# Editing a helical minibinder against a HigB toxin

The target is a HigB family toxin from a type II toxin-antitoxin system in Betaproteobacteria.

Target sequence: MRLIGRDKLKHPSPEALAWLTKWTAEVLVAQWKGPDDVFLQFPKAKVSQTGNFLFMVEDQQLELSLIVAFPQGIVLVNDLREILKNGS

Starting binder, 92 residues: MNREARRIKRKFERAVRRFKRLLRRKKISRDKRESLNEKFEYQKRLFFNVFARYEEREDGKGNPEDIEEIFEFLEIIVEFIEDLIEELEEEQ

Structure prediction before any mutation:
Amino acid sequence: MRLIGRDKLKHPSPEALAWLTKWTAEVLVAQWKGPDDVFLQFPKAKVSQTGNFLFMVEDQQLELSLIVAFPQGIVLVNDLREILKNGS
Amino acid sequence: MNREARRIKRKFERAVRRFKRLLRRKKISRDKRESLNEKFEYQKRLFFNVFARYEEREDGKGNPEDIEEIFEFLEIIVEFIEDLIEELEEEQ
């Protein structure tokens, strides 16, 4: 896939940065033809109501969201944000 | 709004209107019409979603090279819609 918007792939945690680096390498060589290809490679990925793909960055309670153009083979990083879920 | 963003948005709007007009007029099967409309609606939603990423950066908060990549992406979306129009025009 062609990856655009990499300026948003920043985090002070070394563990999050390592995850994002590995994820980036995997996406750059991936050839996703549709959502099923994403789920095969990343089984825990989710799709938002707007159609964005959501990835949990392990150990950091971070959510990475993407805009994907499958026919064109392009991925735009939408956001990387903290998730404060499980209000226990 | 950036002059290039305005140009791309106008091109998108013209393509959307033309596609909708052709889709209604052409004598094609219901399955083909639904398939083309699904592809079109996906690209239309994609355009608005990507355009919002440009709007977030409009006030000089974004890197000029990232904005240029977003403009290229928007043009590629419009070109896809124009390809769907060409496909419809060939269905006579």
């Amino acid at each position: 896939m062609r990856l655009i918007g990499r300026d948003k792939l920043k985090h002070p945690s070394p563990e999050a940065l390592a995850w994002l680096t590995k994820w980036t390498a995997e996406v750059l060589v991936a050839q996703w033809k549709g959502p099923d290809d994403v789920f095969l490679q990343f089984p825990k990925a989710k799709v938002s109501q707007t159609g964005n793909f959501l990835f949990m960055v392990e150990d950091q309670q971070l959510e990475l969201s993407l805009i994907v153009a499958f026919p064109q083979g392009i991925v735009l990083v939408n956001d990387l944000r903290e998730i404060l879920k499980n209000g226990s | 709004m950036n002059r290039e963003a305005r140009r791309i948005k106008r091109k998108f709007e013209r393509a959307v209107r033309r596609f909708k007009r052709l889709l209604r007029r052409k004598k094609i099967s219901r399955d083909k019409r639904e398939s083309l409309n699904e592809k079109f609606e996906y690209q239309k939603r994609l355009f608005f979603n990507v355009f919002a990423r440009y709007e977030e950066r409009e006030d000089g908060k974004g890197n000029p090279e990232d904005i240029e990549e977003i403009f290229e992406f928007l043009e590629i979306i419009v070109e896809f819609i124009e390809d769907l129009i060409e496909e419809l025009e060939e269905e006579q």

The site centres on the target's strands, where I4, I67, A69, I74 and L76 form a hydrophobic patch. The target's P71 and Q72 lie to one side, and R2, D7 and K8 add charge around the edges.

The binder meets this surface with helix 2, which carries Y42, L46, V50 and R53, and helix 3, which carries E69, F73, I76 and F80. Each design is made from, and compared with, the best one so far, called the template. All structures and outcomes here are computed predictions, untested by experiment.

## 1. Y42S and F80H

Do Y42S and F80H strengthen binding? No, predicted binding gets weaker. The binder's Y42 hydrogen bonds to the backbone of target V68 and F70, and both Y42 and F80 rest against target P71. Serine makes no lasting contact, and histidine only grazes P71 and Q72. Losing aromatic cover around the proline is a likely cost, though neither edit is tested alone.

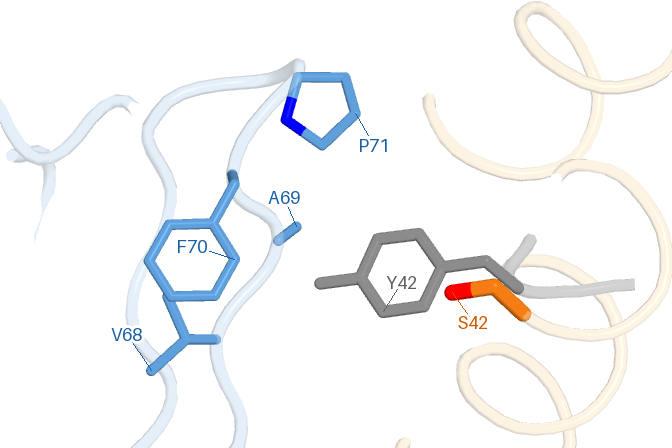
Y42S near target V68, F70 and P71, with the old side chain in gray, the new one in orange and target residues in blue. Each close-up shows one of several predicted models, with close polar atoms joined by dashes; the text goes by what most predictions agree on, which may be fewer bonds.

## 2. F73Q

What does F73Q do to binding? It is predicted to impair it severely. From helix 3, F73 presses against target I4, A69, I74 and L76. With glutamine there, the binder cannot be placed reliably, probably because a polar amide is a poor substitute for a ring on this greasy patch.

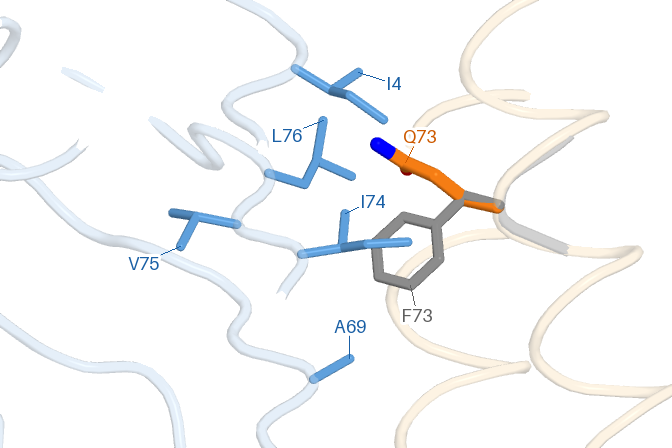
F73Q laid onto the template's pose, with target I4, A69, I74 and L76.

## 3. E69D and F80I

Do E69D and F80I raise affinity, reduce it or leave it alone? They sharply reduce predicted affinity. E69 lies against target I4, while the shorter aspartate sits by G5, pairing with K8 but also approaching the negative D7. Position 80 trades target P71 for Q72. On helix 2, N49 and V50 lose packing too, suggesting a disturbance that spreads beyond the edits.

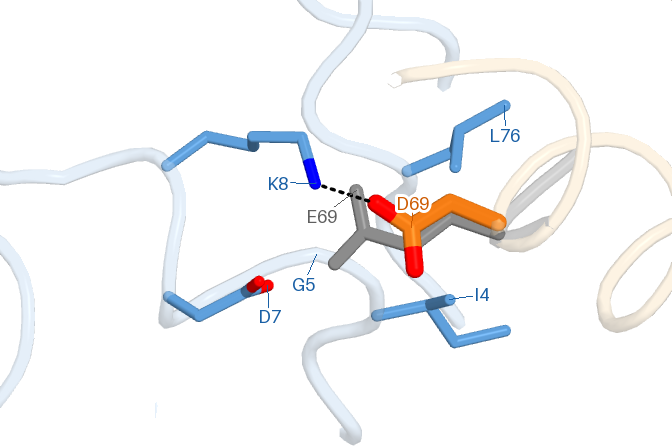
E69D, with the old binder laid onto the new pose, near target I4, G5, D7 and K8.

## 4. V50L and F73V

Does the design with V50L and F73V hold the target more tightly? Seemingly not; its modelled grip is far looser. V50 and F73 both touch target L76 in the template, and the edited binder finds no convincing placement. Valine keeps position 73 hydrophobic but may be too small to span the patch, while leucine at 50 could add crowding.

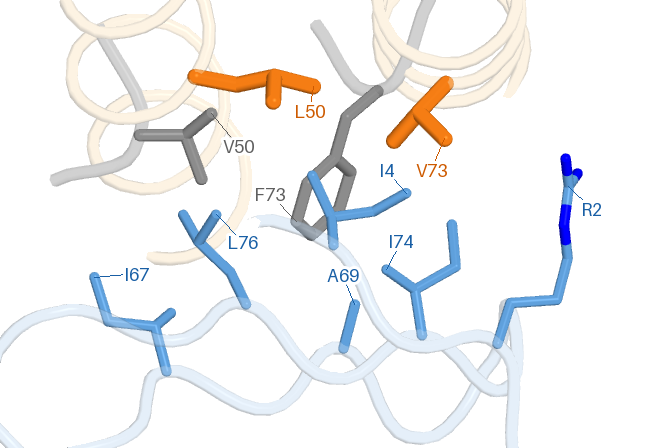
F73V and V50L with target I4, I67, A69, I74 and L76.

## 5. I77S

Is the I77S design a worse binder than the template? Yes, it is predicted to be far worse. I77, on helix 3, only brushes target Q72, yet serine leaves the binding arrangement uncertain. That contact does not explain the loss; isoleucine may instead support the binder's own fold.

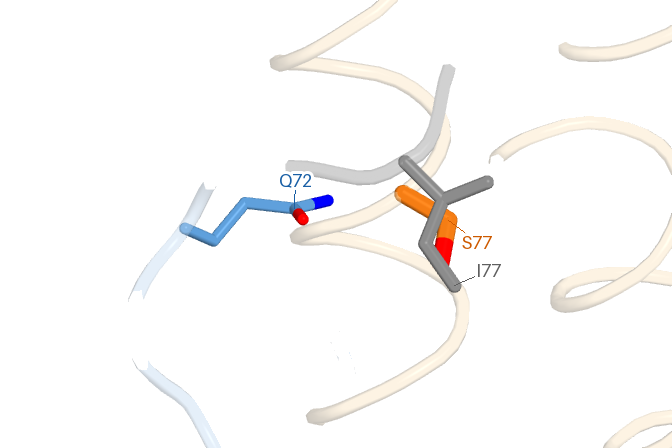
I77S beside target Q72.

## 6. F80Y

Does F80Y strengthen binding? Yes, predicted binding is stronger, and this design becomes the template. Tyrosine rests on target P71 just as phenylalanine does, so the contacts offer no clear reason. Its hydroxyl may suit the partly polar edge of the site while the ring keeps covering the proline.

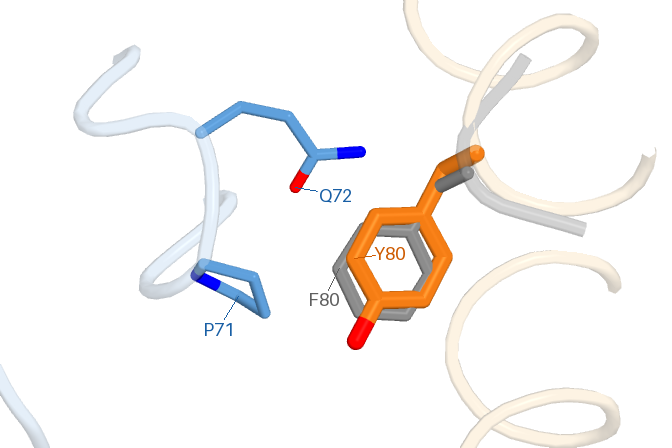
F80Y beside target P71 and Q72.

## 7. V50M and I77Y

How do V50M and I77Y affect binding? They impair it badly in the prediction. In the template, V50 sits against target L76 and I77 skims Q72. With both enlarged, no dependable complex emerges. The extra bulk may not fit, though either edit could be responsible.

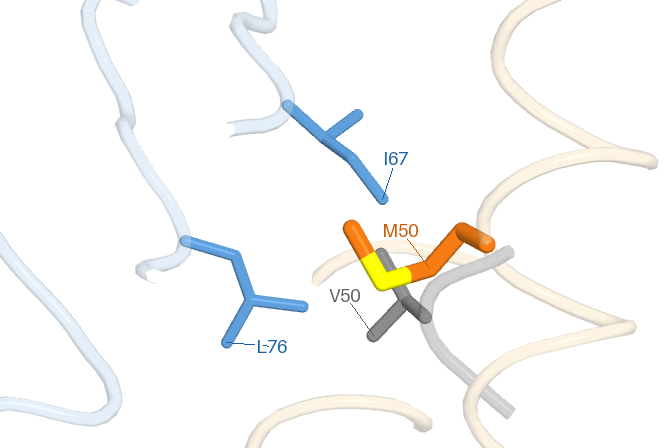
V50M near target I67 and L76.

## 8. L46Y and I77N

Are L46Y and I77N together helpful, harmful or neutral for affinity? They are predicted to be very harmful. L46, on helix 2, covers the target's small A69, while I77 lies at the fringe near Q72. The edited binder has no clear docking position. Tyrosine may crowd the alanine, and asparagine may share serine's drawback as a polar residue at 77.

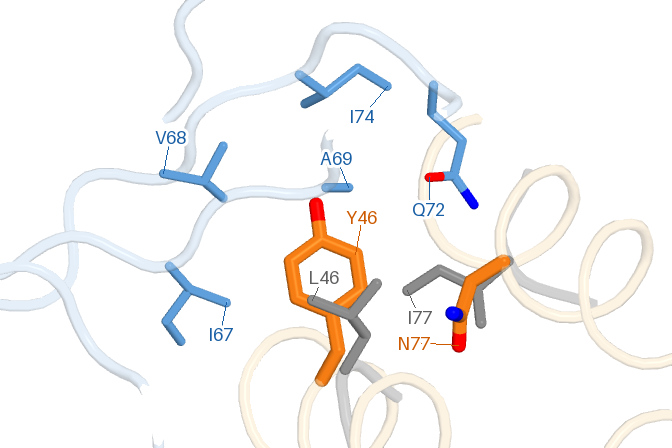
L46Y and I77N with target I67, A69, Q72 and I74.

## 9. G60E and I70V

Do G60E and I70V give the binder a tighter hold? Seemingly yes; the computed grip improves, and both join F80Y in the template. G60 has no lasting target contact, whereas glutamate forms a salt bridge with target K8. Position 70 goes from grazing target I4 and L76 to grazing only L76.

Other contacts shift too: the binder's N49 and R53 gain hydrogen bonds to the target backbone, while Y42 loses its bond to F70. The new charge pair is a plausible contributor, but the edits cannot be credited separately.

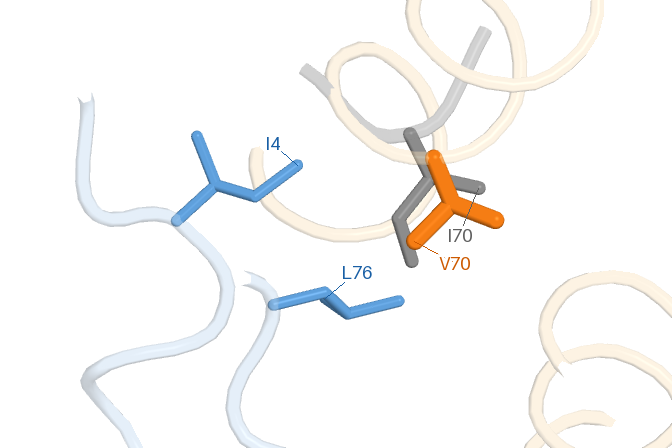
I70V near target I4 and L76.

## 10. R53L

Does the R53L design bind less well than the template? Yes, its predicted binding is far worse. Leucine keeps this helix 2 position against target L76 and N78, but cannot make arginine's hydrogen bond to the backbone of V77. The bridge from binder E60 to target K8 also disappears. Leucine may give up polar contacts without allowing anything to replace them.

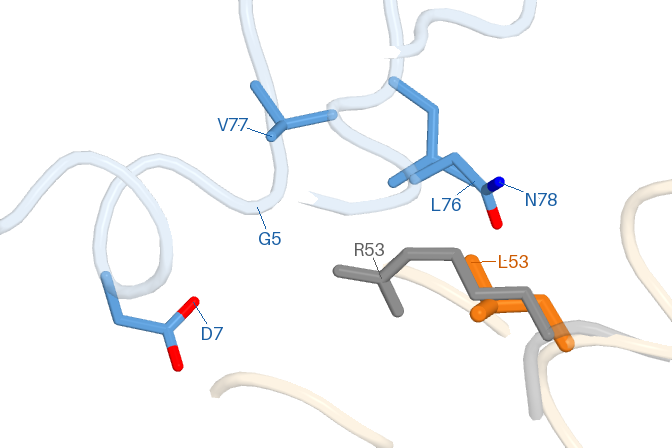
R53L with target L76, V77 and N78.

## 11. L46Y and E72D

Do L46Y and E72D make binding stronger? No, it is predicted to be much weaker. The template has L46 on target A69 and E72 paired with target R2; after the edits, the binder's placement is unreliable. Aspartate may fall short of R2. Tyrosine at 46 is again suspect, though both designs containing it carry another edit.

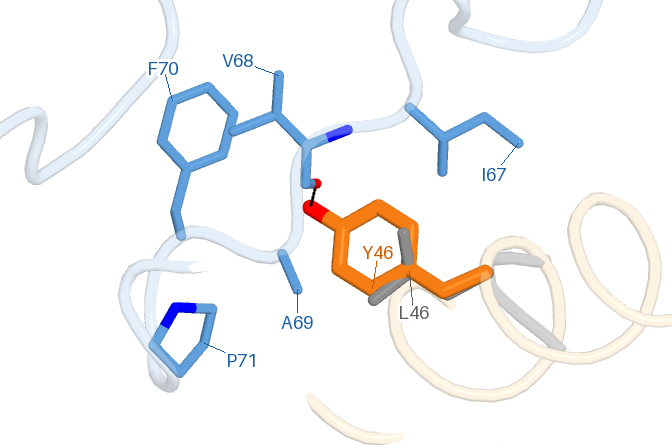
L46Y near target I67, V68 and A69.

## 12. N49K

What is the effect of N49K on binding? Essentially none is predicted, so the template keeps N49. Like asparagine, lysine hydrogen bonds to target N52 and the backbone of T50 while leaning on I67. This helix 2 position seems to accept another hydrogen bond donor that does the same job.

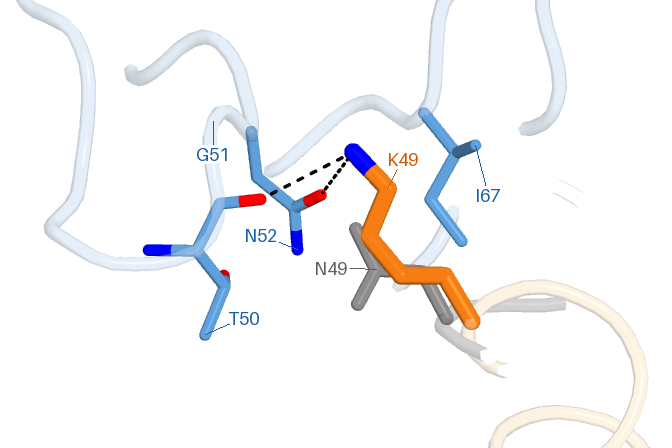
N49K with target T50, N52 and I67.

## 13. E69K and F73W

Do E69K and F73W move affinity up, down or nowhere? Computed affinity falls steeply. E69 and F73 both lie against target I4, and their replacements yield no trustworthy complex. Tryptophan may be too large for the hydrophobic patch, and lysine brings positive charge toward a site that already carries R2 and K8. Either could contribute.

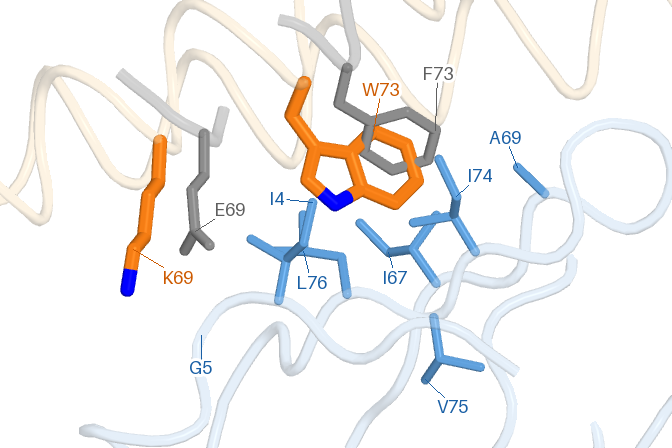
F73W and E69K with target I4, A69, I74 and L76.

## 14. Q43S and K44E

Does the design with Q43S and K44E grip more firmly? Seemingly not; its predicted hold loosens greatly. Serine keeps the hydrogen bond to target Q72, and position 44 has no lasting target contact before or after. Yet the binder shifts: Y42 gains packing, but N49 loses target N52 and I67, and R53 loses L76. The shift may explain the loss, though its cause is unclear.

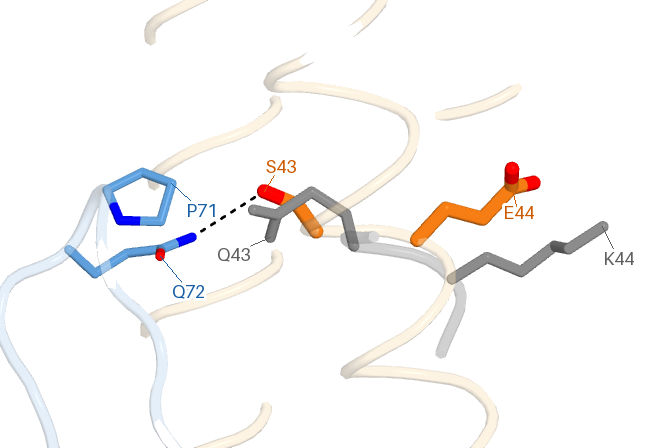
Q43S and K44E near target P71 and Q72.

## 15. E72T

Is the E72T design poorer at binding than the template? Yes, it is predicted to be worse. E72 reaches from helix 3 to form a salt bridge with target R2, while the short, neutral threonine makes no sustained contact. As this edit comes alone, it suggests that the charge pair is worth keeping.

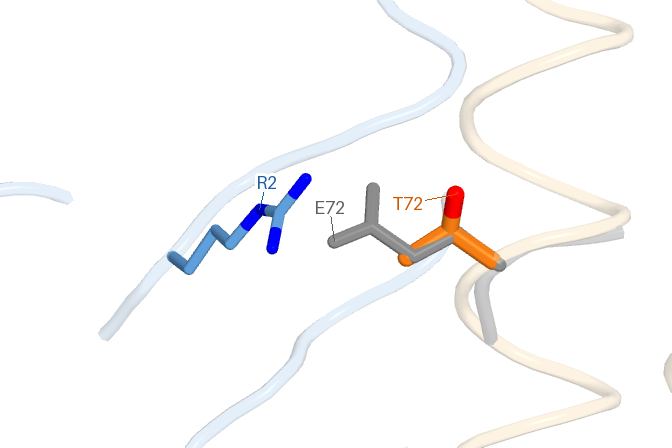
E72T beside target R2.

## 16. Q43W and R57K

Do Q43W and R57K strengthen the interaction? No, modelled binding becomes far weaker. Q43 hydrogen bonds to target Q72, and R57 pairs with target D7 while lying along K8. The new design cannot be positioned with confidence. Tryptophan adds considerable bulk, and lysine keeps the charge but lacks arginine's broad hydrogen bonding head, so both are possible causes.

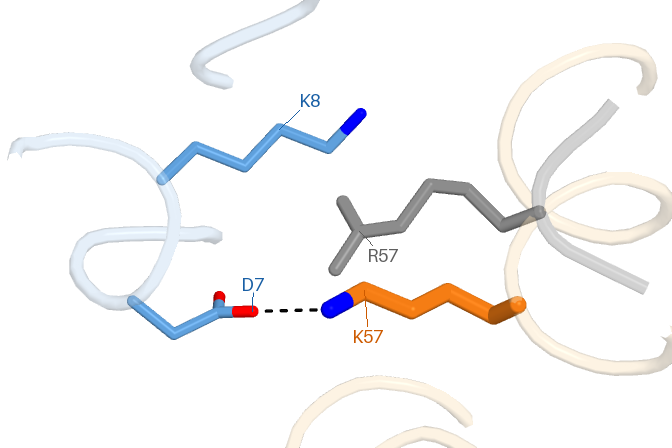
R57K near target D7 and K8.

## 17. R53A and L74A

What do R53A and L74A do for binding? They are predicted to improve it, and both enter the template. A53 only skims target I67, L76 and N78, and binder position 74 has no lasting target contact either way. R53's hydrogen bond is gone, but the binder's R57 now bonds to the backbone of target V77 and G5, and V70 settles onto L76.

Compare R53L, where nothing replaces the lost bond. Alanine may leave room for R57 that leucine does not, although L74A could also contribute through the binder's own packing.

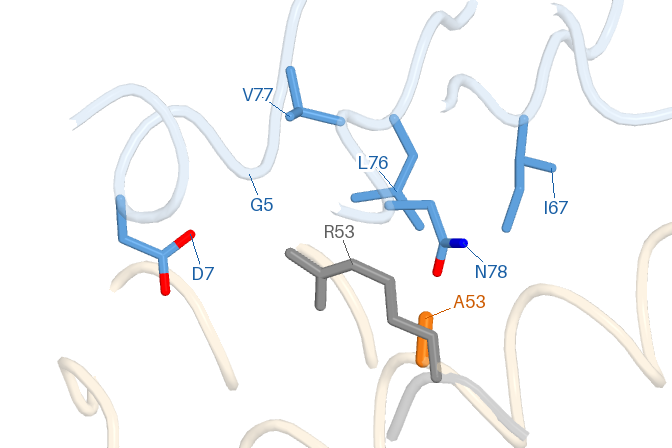
R53A with target G5, I67, L76, V77 and N78.

## 18. F48G and E56R

Do F48G and E56R enhance affinity, reduce it or leave it unchanged? Predicted affinity is about the same, and neither edit is kept. Neither helix 2 position has a lasting target contact in the current template. R56 adds a hydrogen bond to target N78, while G48 adds nothing and V50 loses its contact with target L76. The gains and losses may cancel.

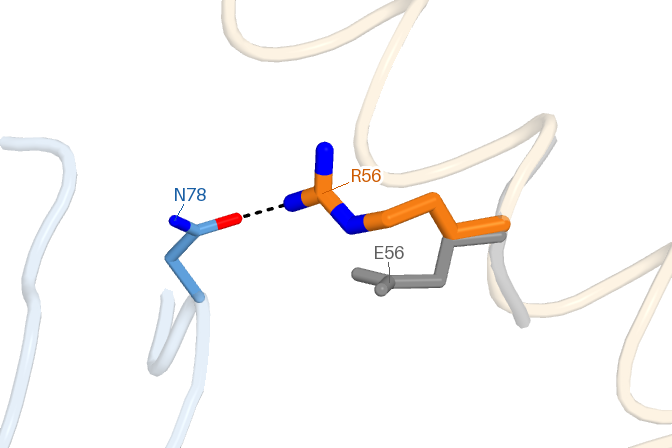
E56R beside target N78.

## 19. N49Y and I76H

Does the design with N49Y and I76H hold on more tightly? Seemingly not; its computed grip is much looser. Y49 keeps the backbone bond to target T50 but loses the bond to N52. I76 sits snugly against target Q72 and I74, which the more polar histidine hardly reaches, and V50 loses contact with target I67. Both polar and hydrophobic losses may matter.

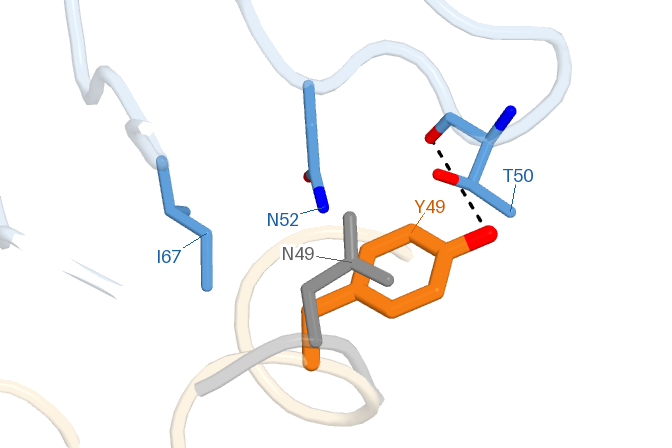
N49Y with target T50, N52 and I67.

## The best design and what the target wants

Design 17 is the best overall. It carries R53A, G60E, I70V, L74A and F80Y, and is predicted to bind far better than the starting binder, with a confidently modelled interface.

Final sequence: MNREARRIKRKFERAVRRFKRLLRRKKISRDKRESLNEKFEYQKRLFFNVFAAYEEREDEKGNPEDIEEVFEFAEIIVEYIEDLIEELEEEQ

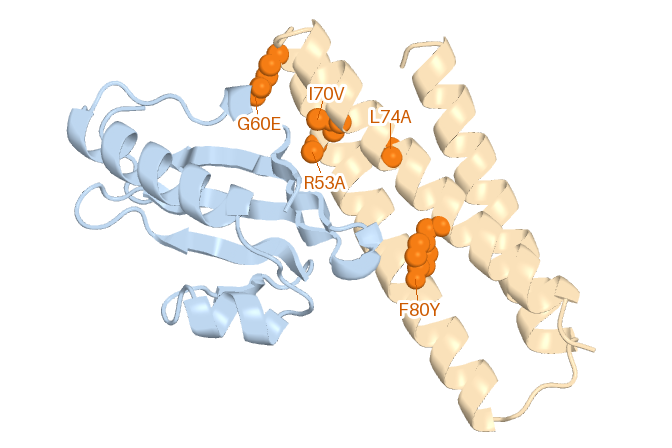
The final complex, with the target in pale blue, the binder in pale orange and side chains that differ from the start as orange spheres.

The predictions favor closely fitted hydrophobic side chains over the target's strands. The binder's F73 spans target I4, A69, I74 and L76, surrounded by L46, V50, V70 and I76. Beside them, aromatic rings at binder positions 42 and 80 cover target P71, with tyrosine preferred to phenylalanine at 80.

Around the rim, they favor complementary charges: binder E72 for target R2, R57 for D7, and E60 for K8. Hydrogen bond donors suit binder position 49, and Q43 supplies a partner for target Q72. Alanine at 53, tested only alongside L74A, appears to let R57 reach the target backbone.

The predictions argue against glutamine at binder position 73, leucine at 53, threonine at 72 and serine at 77, even though I77 scarcely meets the target. Larger residues at 46 or 50 and resized ones at 73 also look risky, though that evidence comes only from paired edits.